# Designing a minibinder against N-(5'-phosphoribosyl)anthranilate isomerase

The target is N-(5'-phosphoribosyl)anthranilate isomerase from Acidaminococcus, an enzyme of tryptophan biosynthesis.

Target sequence: MTVIKICGLRRLEDAVILNREKVDAAGFVFYPPSRRFVRPELAGKIKKLLYPSIRTVGVFVKEDPERVVALHEAGIIDMAQLHGDESPDDLAFLRSLTDMPLIKAIRVRSRESLQNLDQYDCDYFLLDAFTKDYGGKGKRFDLSLLEGITMPKPFFLAGGLTAGNVAALMTSVHPYGVDVSSAVETDGIKDAKKIHAFIKAVRRKDEEDE

Its site comprises Leu12, Glu13, Val16, Asn19, Arg20, Lys45, Lys48 and Leu49 in helices, and Leu50 and Tyr51 in a loop.

The 66-residue binder starts as: QEDYSAVFIFRQAFVFAKAEGVAPIPVDEFLDLSDEEAIRRFREYEREDPSFSAAAERFDRLFLRR

Predicted starting complex, target first:
Amino acid sequence: MTVIKICGLRRLEDAVILNREKVDAAGFVFYPPSRRFVRPELAGKIKKLLYPSIRTVGVFVKEDPERVVALHEAGIIDMAQLHGDESPDDLAFLRSLTDMPLIKAIRVRSRESLQNLDQYDCDYFLLDAFTKDYGGKGKRFDLSLLEGITMPKPFFLAGGLTAGNVAALMTSVHPYGVDVSSAVETDGIKDAKKIHAFIKAVRRKDEEDE
Amino acid sequence: QEDYSAVFIFRQAFVFAKAEGVAPIPVDEFLDLSDEEAIRRFREYEREDPSFSAAAERFDRLFLRR
Repeated sequence: MTVIKICGLRRLEDAVILNREKVDAAGFVFYPPSRRFVRPELAGKIKKLLYPSIRTVGVFVKEDPERVVALHEAGIIDMAQLHGDESPDDLAFLRSLTDMPLIKAIRVRSRESLQNLDQYDCDYFLLDAFTKDYGGKGKRFDLSLLEGITMPKPFFLAGGLTAGNVAALMTSVHPYGVDVSSAVETDGIKDAKKIHAFIKAVRRKDEEDE
Repeated sequence: QEDYSAVFIFRQAFVFAKAEGVAPIPVDEFLDLSDEEAIRRFREYEREDPSFSAAAERFDRLFLRR
């Protein structure tokens, strides 16, 4: 069964919505410039409302590793996702401070982006295939960049996933999990019907592959 | 914990009632209550506040799969 991660929770109501759906993980963005930023205090309240089976993932960009660990020790996050330009040395240092599972996000711009990934001391990768580097405009991910990839760790596919495209992308790449944020929102608010449709598309594809 | 306690469900139902505009107290105040007080207050609101009771029933129907 493909792992489903919904990212960008920032309201108490988001926990109620996710609990109804059979999601595996919930993301909190702790990067203040993000429009999905959530304060740690509110993230803690949201986590207390989530079913314990739903793992919480803190998303960070070049954050102080002691602050990352503090959120885990406070029970706010179960895992950390490093979504900046963190080096292999940065991950090794964070690993020295904590046993929590680590996700290293790779912004995929070419097949060169997928080189030397074995240097990262992480448990998972996240391949972010849809970036804003082109003047804030999203660019469609070229699936050929991921054809025949061999990843040293399990990975999440992210960036521009929708209920309409996720099954085809899963066929092409065979990810460990999928990550979605904006495509399941209406006016920046998590939308229960869009979340349900996304999950249904993923689970239907899983059933086909059984 | 696979059995979700009554208070765990009541806190979600209260957040749902707040989103529908019928929460009888501020949501942060309710979430800060002890488990015992949250249960007592929730049952009191169900009994005495028809709008809150209707929202709690709608939450059960829409969000709890039994």

Structures and effects on binding alike come from computational prediction, not measurement. Each round makes replacements in the binder and is compared with the best design so far.

## Round 1: Val7Ala

What does trimming a valine in helix 1 do?

Prediction: Val7Ala ranks higher and is carried forward. Neither side chain touches the target steadily, and binder Lys18 loses its salt bridge to target Glu13, so the contacts do not explain the gain.

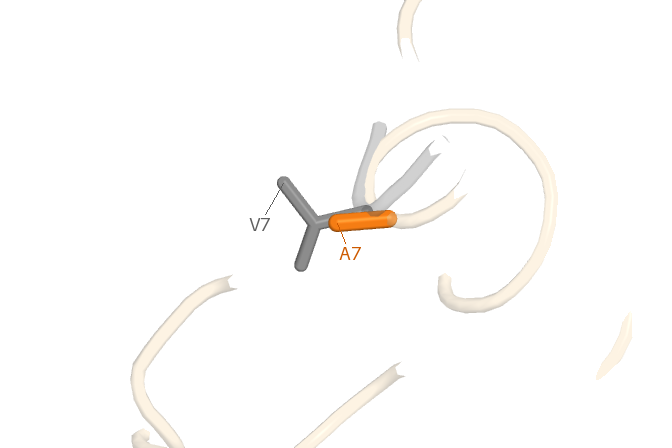
Val7Ala, old side chain gray and new orange, with no target residue (blue in other close-ups) near enough to draw. Each close-up shows one of several predicted models, with close polar atoms joined by dashes; the text follows the consensus of the predictions, so the two can differ.

## Round 2: Phe63His

How does a more polar ring fare in helix 4?

Prediction: Phe63His is expected to impair binding. Phenylalanine rests against target Val16 and Arg20, whereas histidine finds no steady partner. The binder shifts, its Val15 leaving target Leu12 and Glu13 and its Arg11 approaching target Lys48, a potentially repulsive pairing.

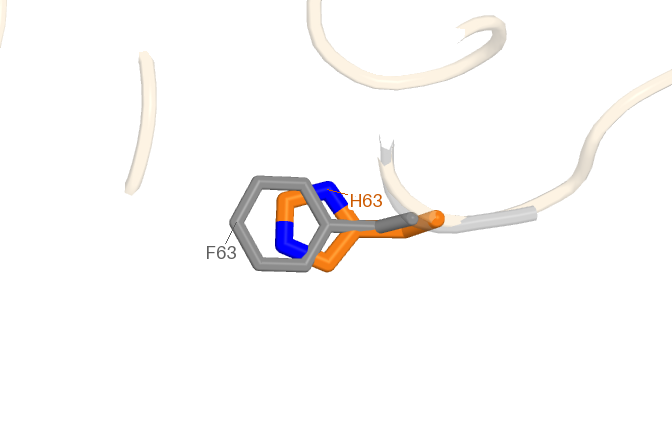
Phe63His, with the old binder overlaid on the new pose and no target residue near enough to draw.

## Round 3: Phe8Tyr

What if a ring in helix 1 gains a hydroxyl?

Prediction: Phe8Tyr ranks far lower. Phenylalanine lies against target Leu49, Leu50 and Tyr51; with tyrosine, the binder cannot be placed reliably. This largely nonpolar patch may accommodate a hydroxyl poorly.

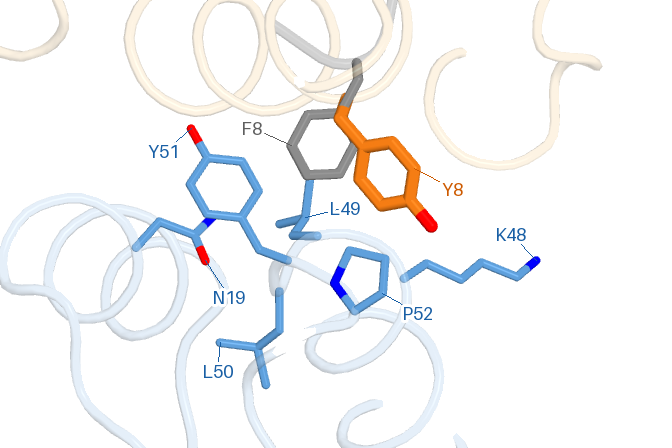
Phe8Tyr beside target Leu49, Leu50 and Tyr51.

## Round 4: Val15Ile/Phe63Asp

What comes of more bulk in helix 1 and an acid in helix 4?

Prediction: The pair is predicted to destabilize the complex greatly. Binder Val15 touches target Leu12, Glu13 and Val16, while isoleucine meets Leu49 instead. Aspartate loses the phenylalanine's hold on target Val16 and Arg20. Either change could be responsible.

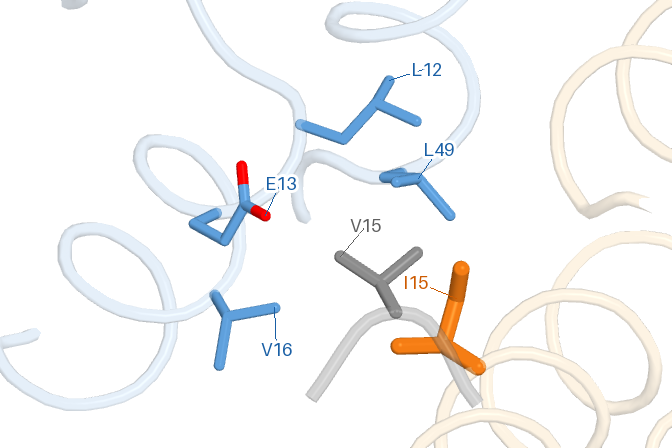
Val15Ile among target Leu12, Glu13, Val16 and Leu49.

## Round 5: Leu31Arg

How does a positive charge affect helix 2?

Prediction: Leu31Arg is computed to be highly damaging. Leucine makes a hydrophobic contact with target Leu12, for which charged arginine is probably a poor substitute. The variant's placement is uncertain.

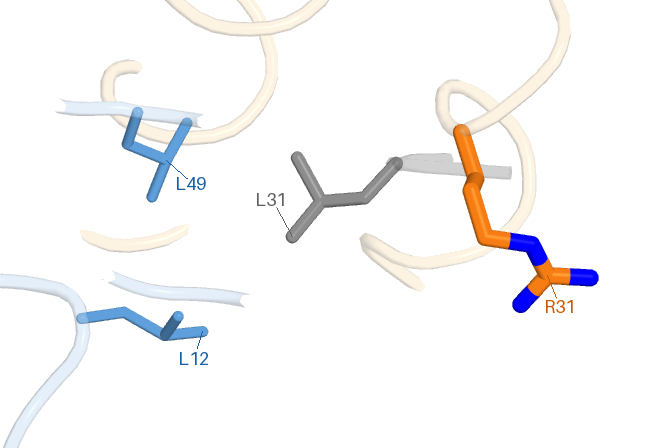
Leu31Arg overlaid on the earlier pose, near target Leu12 and Leu49.

## Round 6: Glu2Asp/Gln12Lys

What follows from a shorter acid in the opening loop and a lysine in helix 1?

Prediction: The design ranks far lower, with no dependable pose. Binder Glu2 only grazes target Pro52 and Ser53, while Gln12 touches target Val16 and hydrogen-bonds to Asn19. Losing glutamine seems the likelier cause, but neither replacement is isolated.

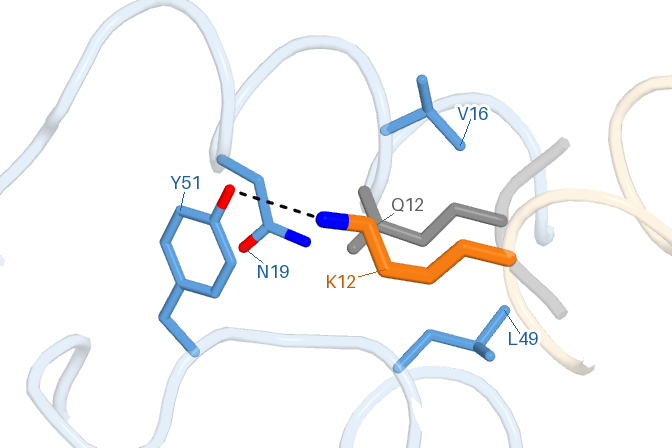
Gln12Lys near target Val16, Asn19, Leu49 and Tyr51.

## Round 7: Gln1Ser/Ala19Leu

How do a smaller first residue and a larger one in helix 1 combine?

Prediction: Together they are expected to be deleterious. Binder position 1 has no steady contact either way, and leucine touches target Glu13 as alanine does. Binder Lys18 even regains its salt bridge to Glu13, leaving the decline unexplained.

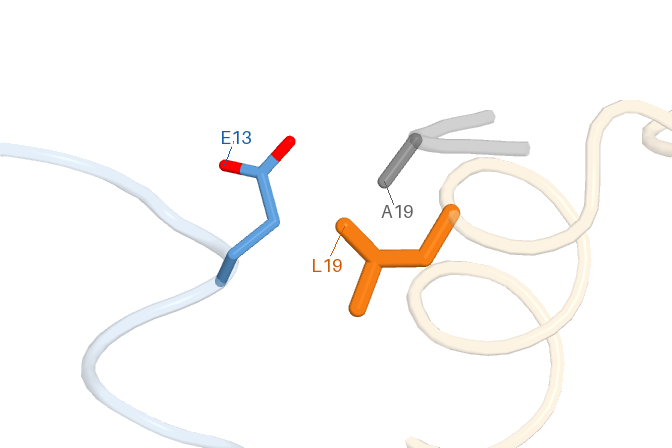
Ala19Leu beside target Glu13.

## Round 8: Tyr4Glu

What if an acid replaces a ring early in helix 1?

Prediction: Tyr4Glu is predicted to improve binding and is kept alongside Val7Ala. Tyrosine leans on target Tyr51 and Pro52, whereas glutamate has no lasting contact. That packing appears dispensable, though its loss does not explain the benefit.

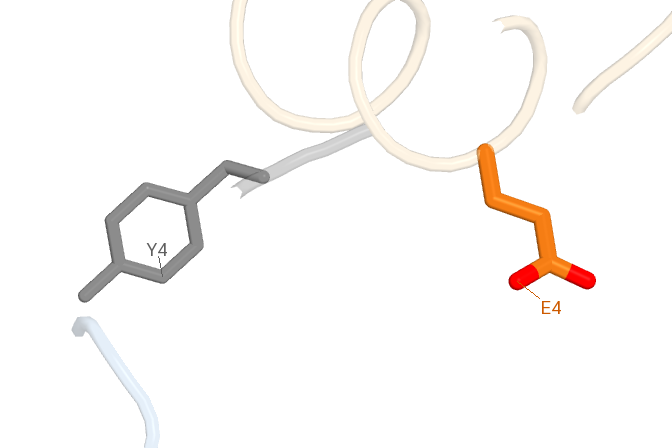
Tyr4Glu, with the old binder overlaid on the new pose and no target residue near enough to draw.

## Round 9: Phe8Tyr/Phe63Ile

What happens when phenylalanines in helices 1 and 4 change together?

Prediction: This pair ranks far lower. Tyrosine trades target Leu49 for Pro52, isoleucine only brushes target Val16 and Arg20, and binder Val15 and Ala19 lose contacts. Round 3 suggests that Phe8Tyr could suffice for the drop, although Phe63Ile may contribute.

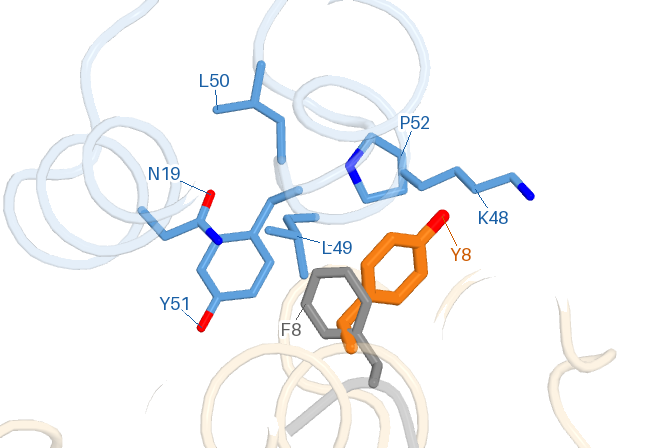
Phe8Tyr with target Leu49, Leu50, Tyr51 and Pro52.

## Round 10: Gln12Phe

How does a ring compare with an amide in helix 1?

Prediction: Gln12Phe is expected to impair binding severely, and no reliable pose emerges. Glutamine touches target Val16 and Asn19 and hydrogen-bonds to the latter. Phenylalanine cannot make that bond; together with round 6, this suggests a preference for a neutral polar side chain.

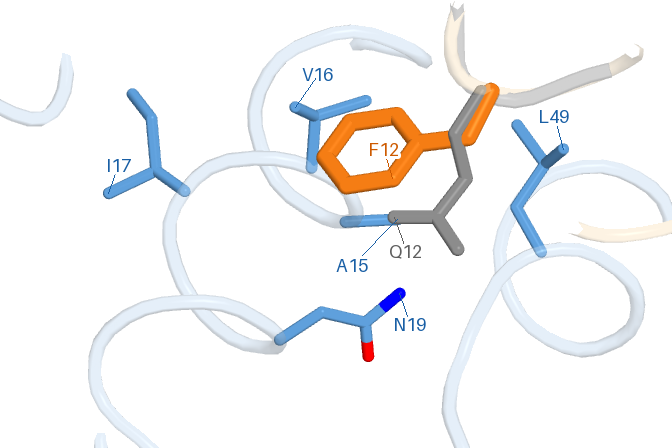
Gln12Phe overlaid on the earlier pose, near target Val16, Asn19 and Leu49.

## Round 11: Phe8Gln

What about the reverse exchange, one helical turn earlier?

Prediction: Phe8Gln ranks far lower. Glutamine still touches target Tyr51, but replaces the ring's packing against Leu49 and Leu50 with hydrogen bonds to their backbone. These apparently cannot repay the lost hydrophobic contact.

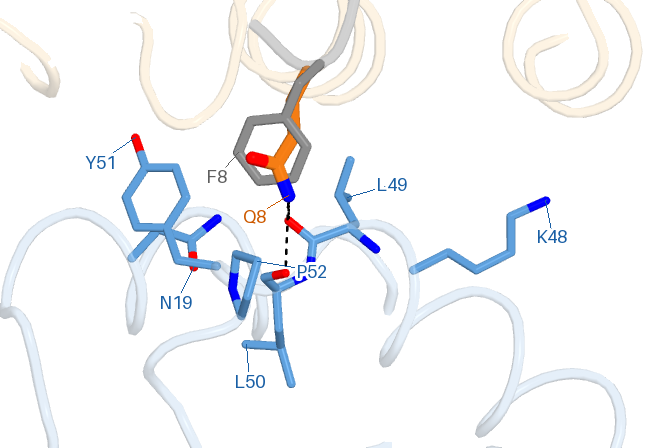
Phe8Gln beside target Leu49, Leu50 and Tyr51.

## Round 12: Phe59Met

What does a flexible nonpolar side chain do in helix 4?

Prediction: Phe59Met strongly destabilizes the modelled complex. Phenylalanine sits against target Val16, which methionine scarcely reaches. The ring's shape and bulk probably matter as well as its hydrophobicity.

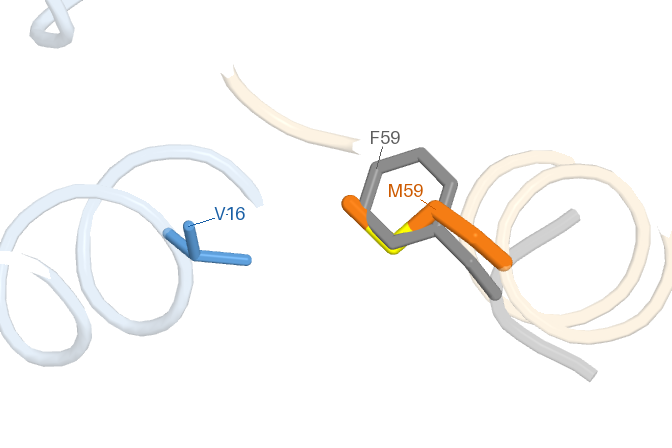
Phe59Met beside target Val16.

## Round 13: Phe8Thr

How does a small, branched residue fare at binder position 8?

Prediction: Phe8Thr is computed to be very damaging. Threonine retains target Tyr51 but loses Leu49 and Leu50, and seems too small to span the patch. Binder Val15 also parts from target Val16, and binder Ala19 from target Glu13.

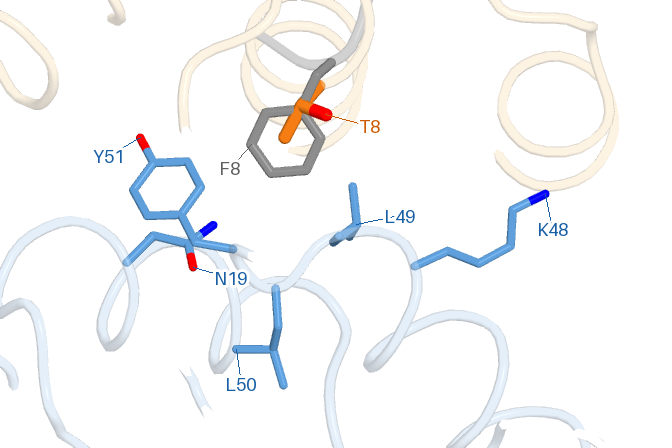
Phe8Thr near target Leu49, Leu50 and Tyr51.

## Round 14: Ala19Tyr

What if this helix 1 alanine becomes aromatic?

Prediction: Ala19Tyr ranks far lower. Both residues touch target Glu13, so the ring adds no partner, while binder Gln12 loses contact with target Val16. As leucine also belongs to a lower-ranking design, room here may be limited.

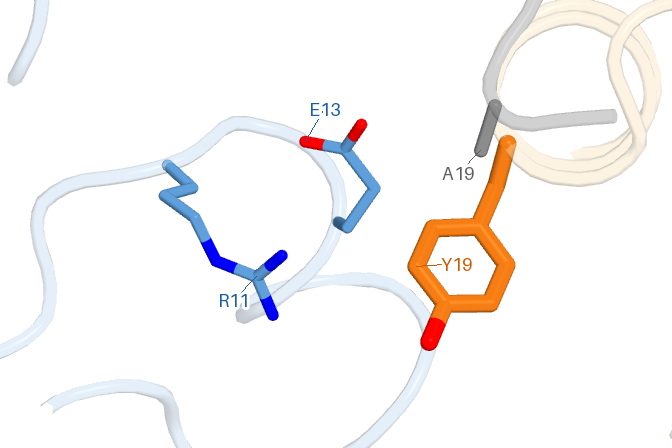
Ala19Tyr beside target Arg11 and Glu13.

## Round 15: Phe8Val/Arg11Phe

What results from moving the phenylalanine one turn along helix 1?

Prediction: The move is expected to be highly deleterious, and the binder's placement becomes uncertain. Binder Arg11 only skims target Leu49, whereas Phe8 spans Leu49 through Tyr51. Losing that ring is a plausible cause, but the two effects cannot be separated.

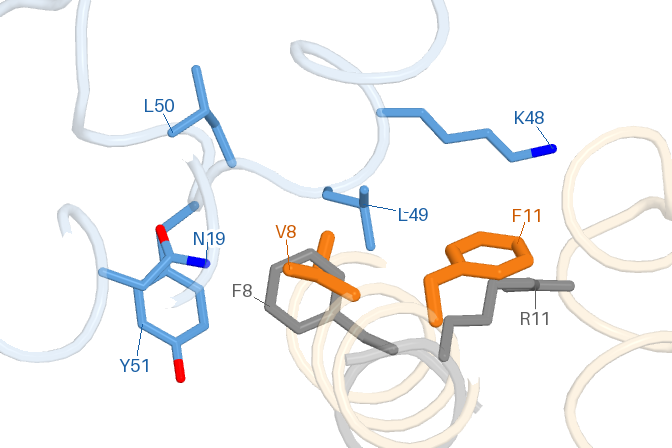
Phe8Val/Arg11Phe near target Lys48, Leu49, Leu50 and Tyr51.

## Round 16: Arg11Ile/Phe63Glu

What if helix 1 loses a positive charge and helix 4 gains a negative one?

Prediction: The variant ranks far lower and has no trustworthy pose. It gives up an arginine that grazes target Leu49 and a ring that covers target Val16 and Arg20. Either replacement may be at fault.

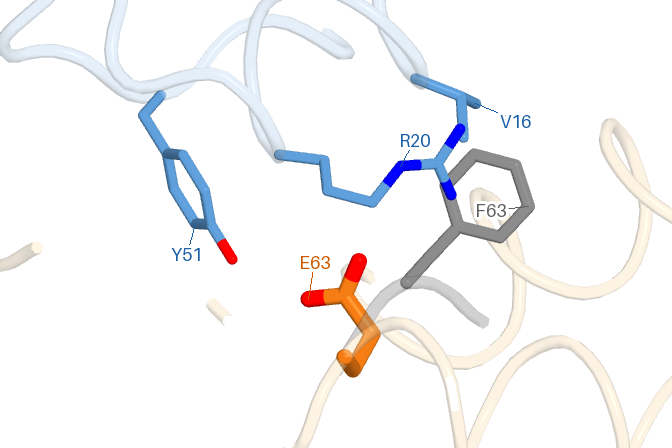
Phe63Glu near target Val16, Arg20 and Tyr51.

## Round 17: Leu62Glu/Phe63His

How do two neighboring polar replacements in helix 4 fare?

Prediction: The pair is predicted to stabilize the complex, and both are carried forward. Glutamate preserves leucine's backbone hydrogen bond to target Arg20, and histidine lies against Arg20 while releasing Val16. Binder Arg66 is no longer close to target Lys22, which may ease repulsion.

An acid near Arg20 could also be favorable, though no salt bridge appears. Phe63His alone ranks lower in round 2, so context seems to matter, but this design differs from that one by both Leu62Glu and Tyr4Glu.

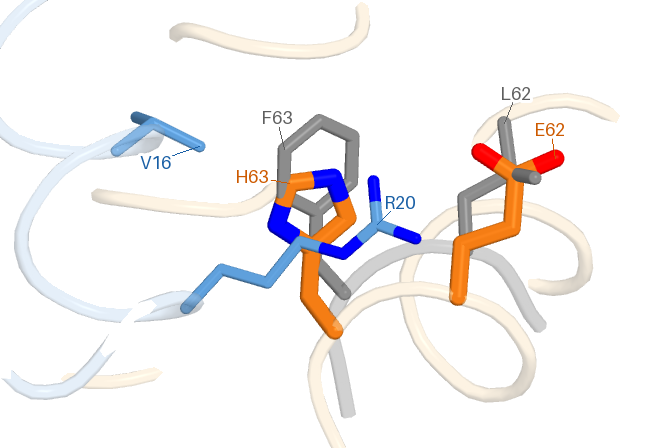
Leu62Glu/Phe63His beside target Val16 and Arg20.

## Round 18: Val27Tyr/His63Ala

What comes of adding a ring to helix 2 and removing one from helix 4?

Prediction: This combination ranks far lower. Tyrosine keeps valine's contact with target Leu12 and adds a hydrogen bond to Glu13, while binder Glu62 gains a salt bridge to target Arg20. Alanine, however, hardly reaches Arg20. Lost packing there, or tyrosine's bulk, may outweigh the new bonds.

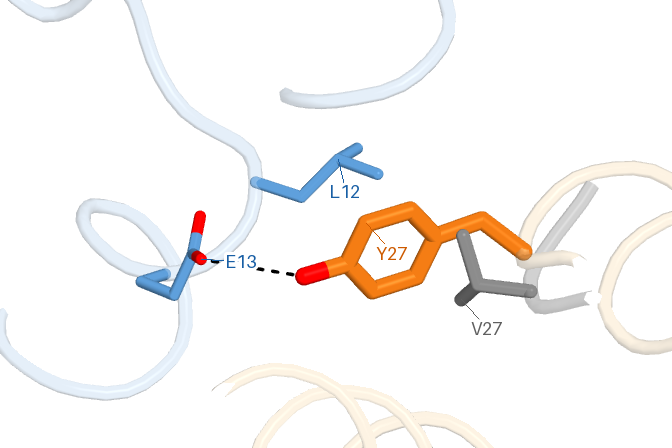
Val27Tyr beside target Leu12 and Glu13.

## The resulting design

The best design overall comes from round 17. It carries Tyr4Glu/Val7Ala/Leu62Glu/Phe63His, ranks far higher than the start and has a confidently predicted interface.

Final sequence: QEDESAAFIFRQAFVFAKAEGVAPIPVDEFLDLSDEEAIRRFREYEREDPSFSAAAERFDREHLRR

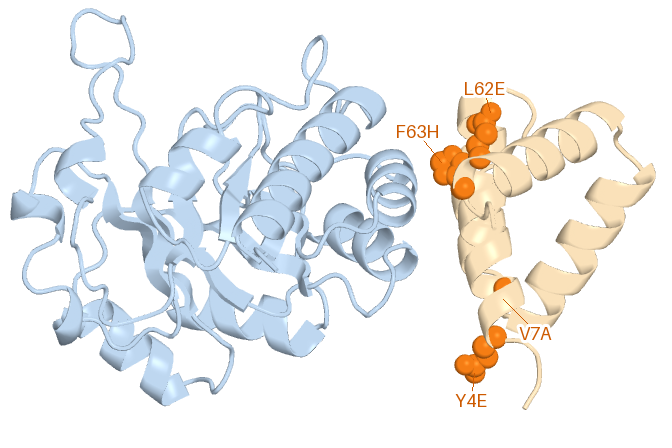
The final complex, target pale blue and binder pale orange, with side chains that differ from the start as orange spheres.

## What this target wants from a binder

In helix 1, the predictions favor phenylalanine at position 8 against target Leu49, Leu50 and Tyr51, and glutamine at 12 hydrogen-bonding to target Asn19. They also favor a small alanine at 19 beside target Glu13. Binder Val15 covers target Leu12, Glu13, Val16 and Leu49, though it is never varied alone.

In helix 2, the favored design sets nonpolar Val27 and Leu31 against target Leu12, while the untested Asp28 pairs with target Lys45. In helix 4, the predictions favor keeping Phe59 and placing Glu62 and His63 together at target Arg20. Binder positions 4 and 7 need no steady contact, with glutamate and alanine preferred.

The predictions disfavor replacing binder Phe8 or Gln12, putting arginine at 31 or enlarging position 19. Every design without a ring at 63 also ranks far lower, although each carries a second replacement. Extra hydrogen bonds and salt bridges do not rescue the variants that surrender central packing.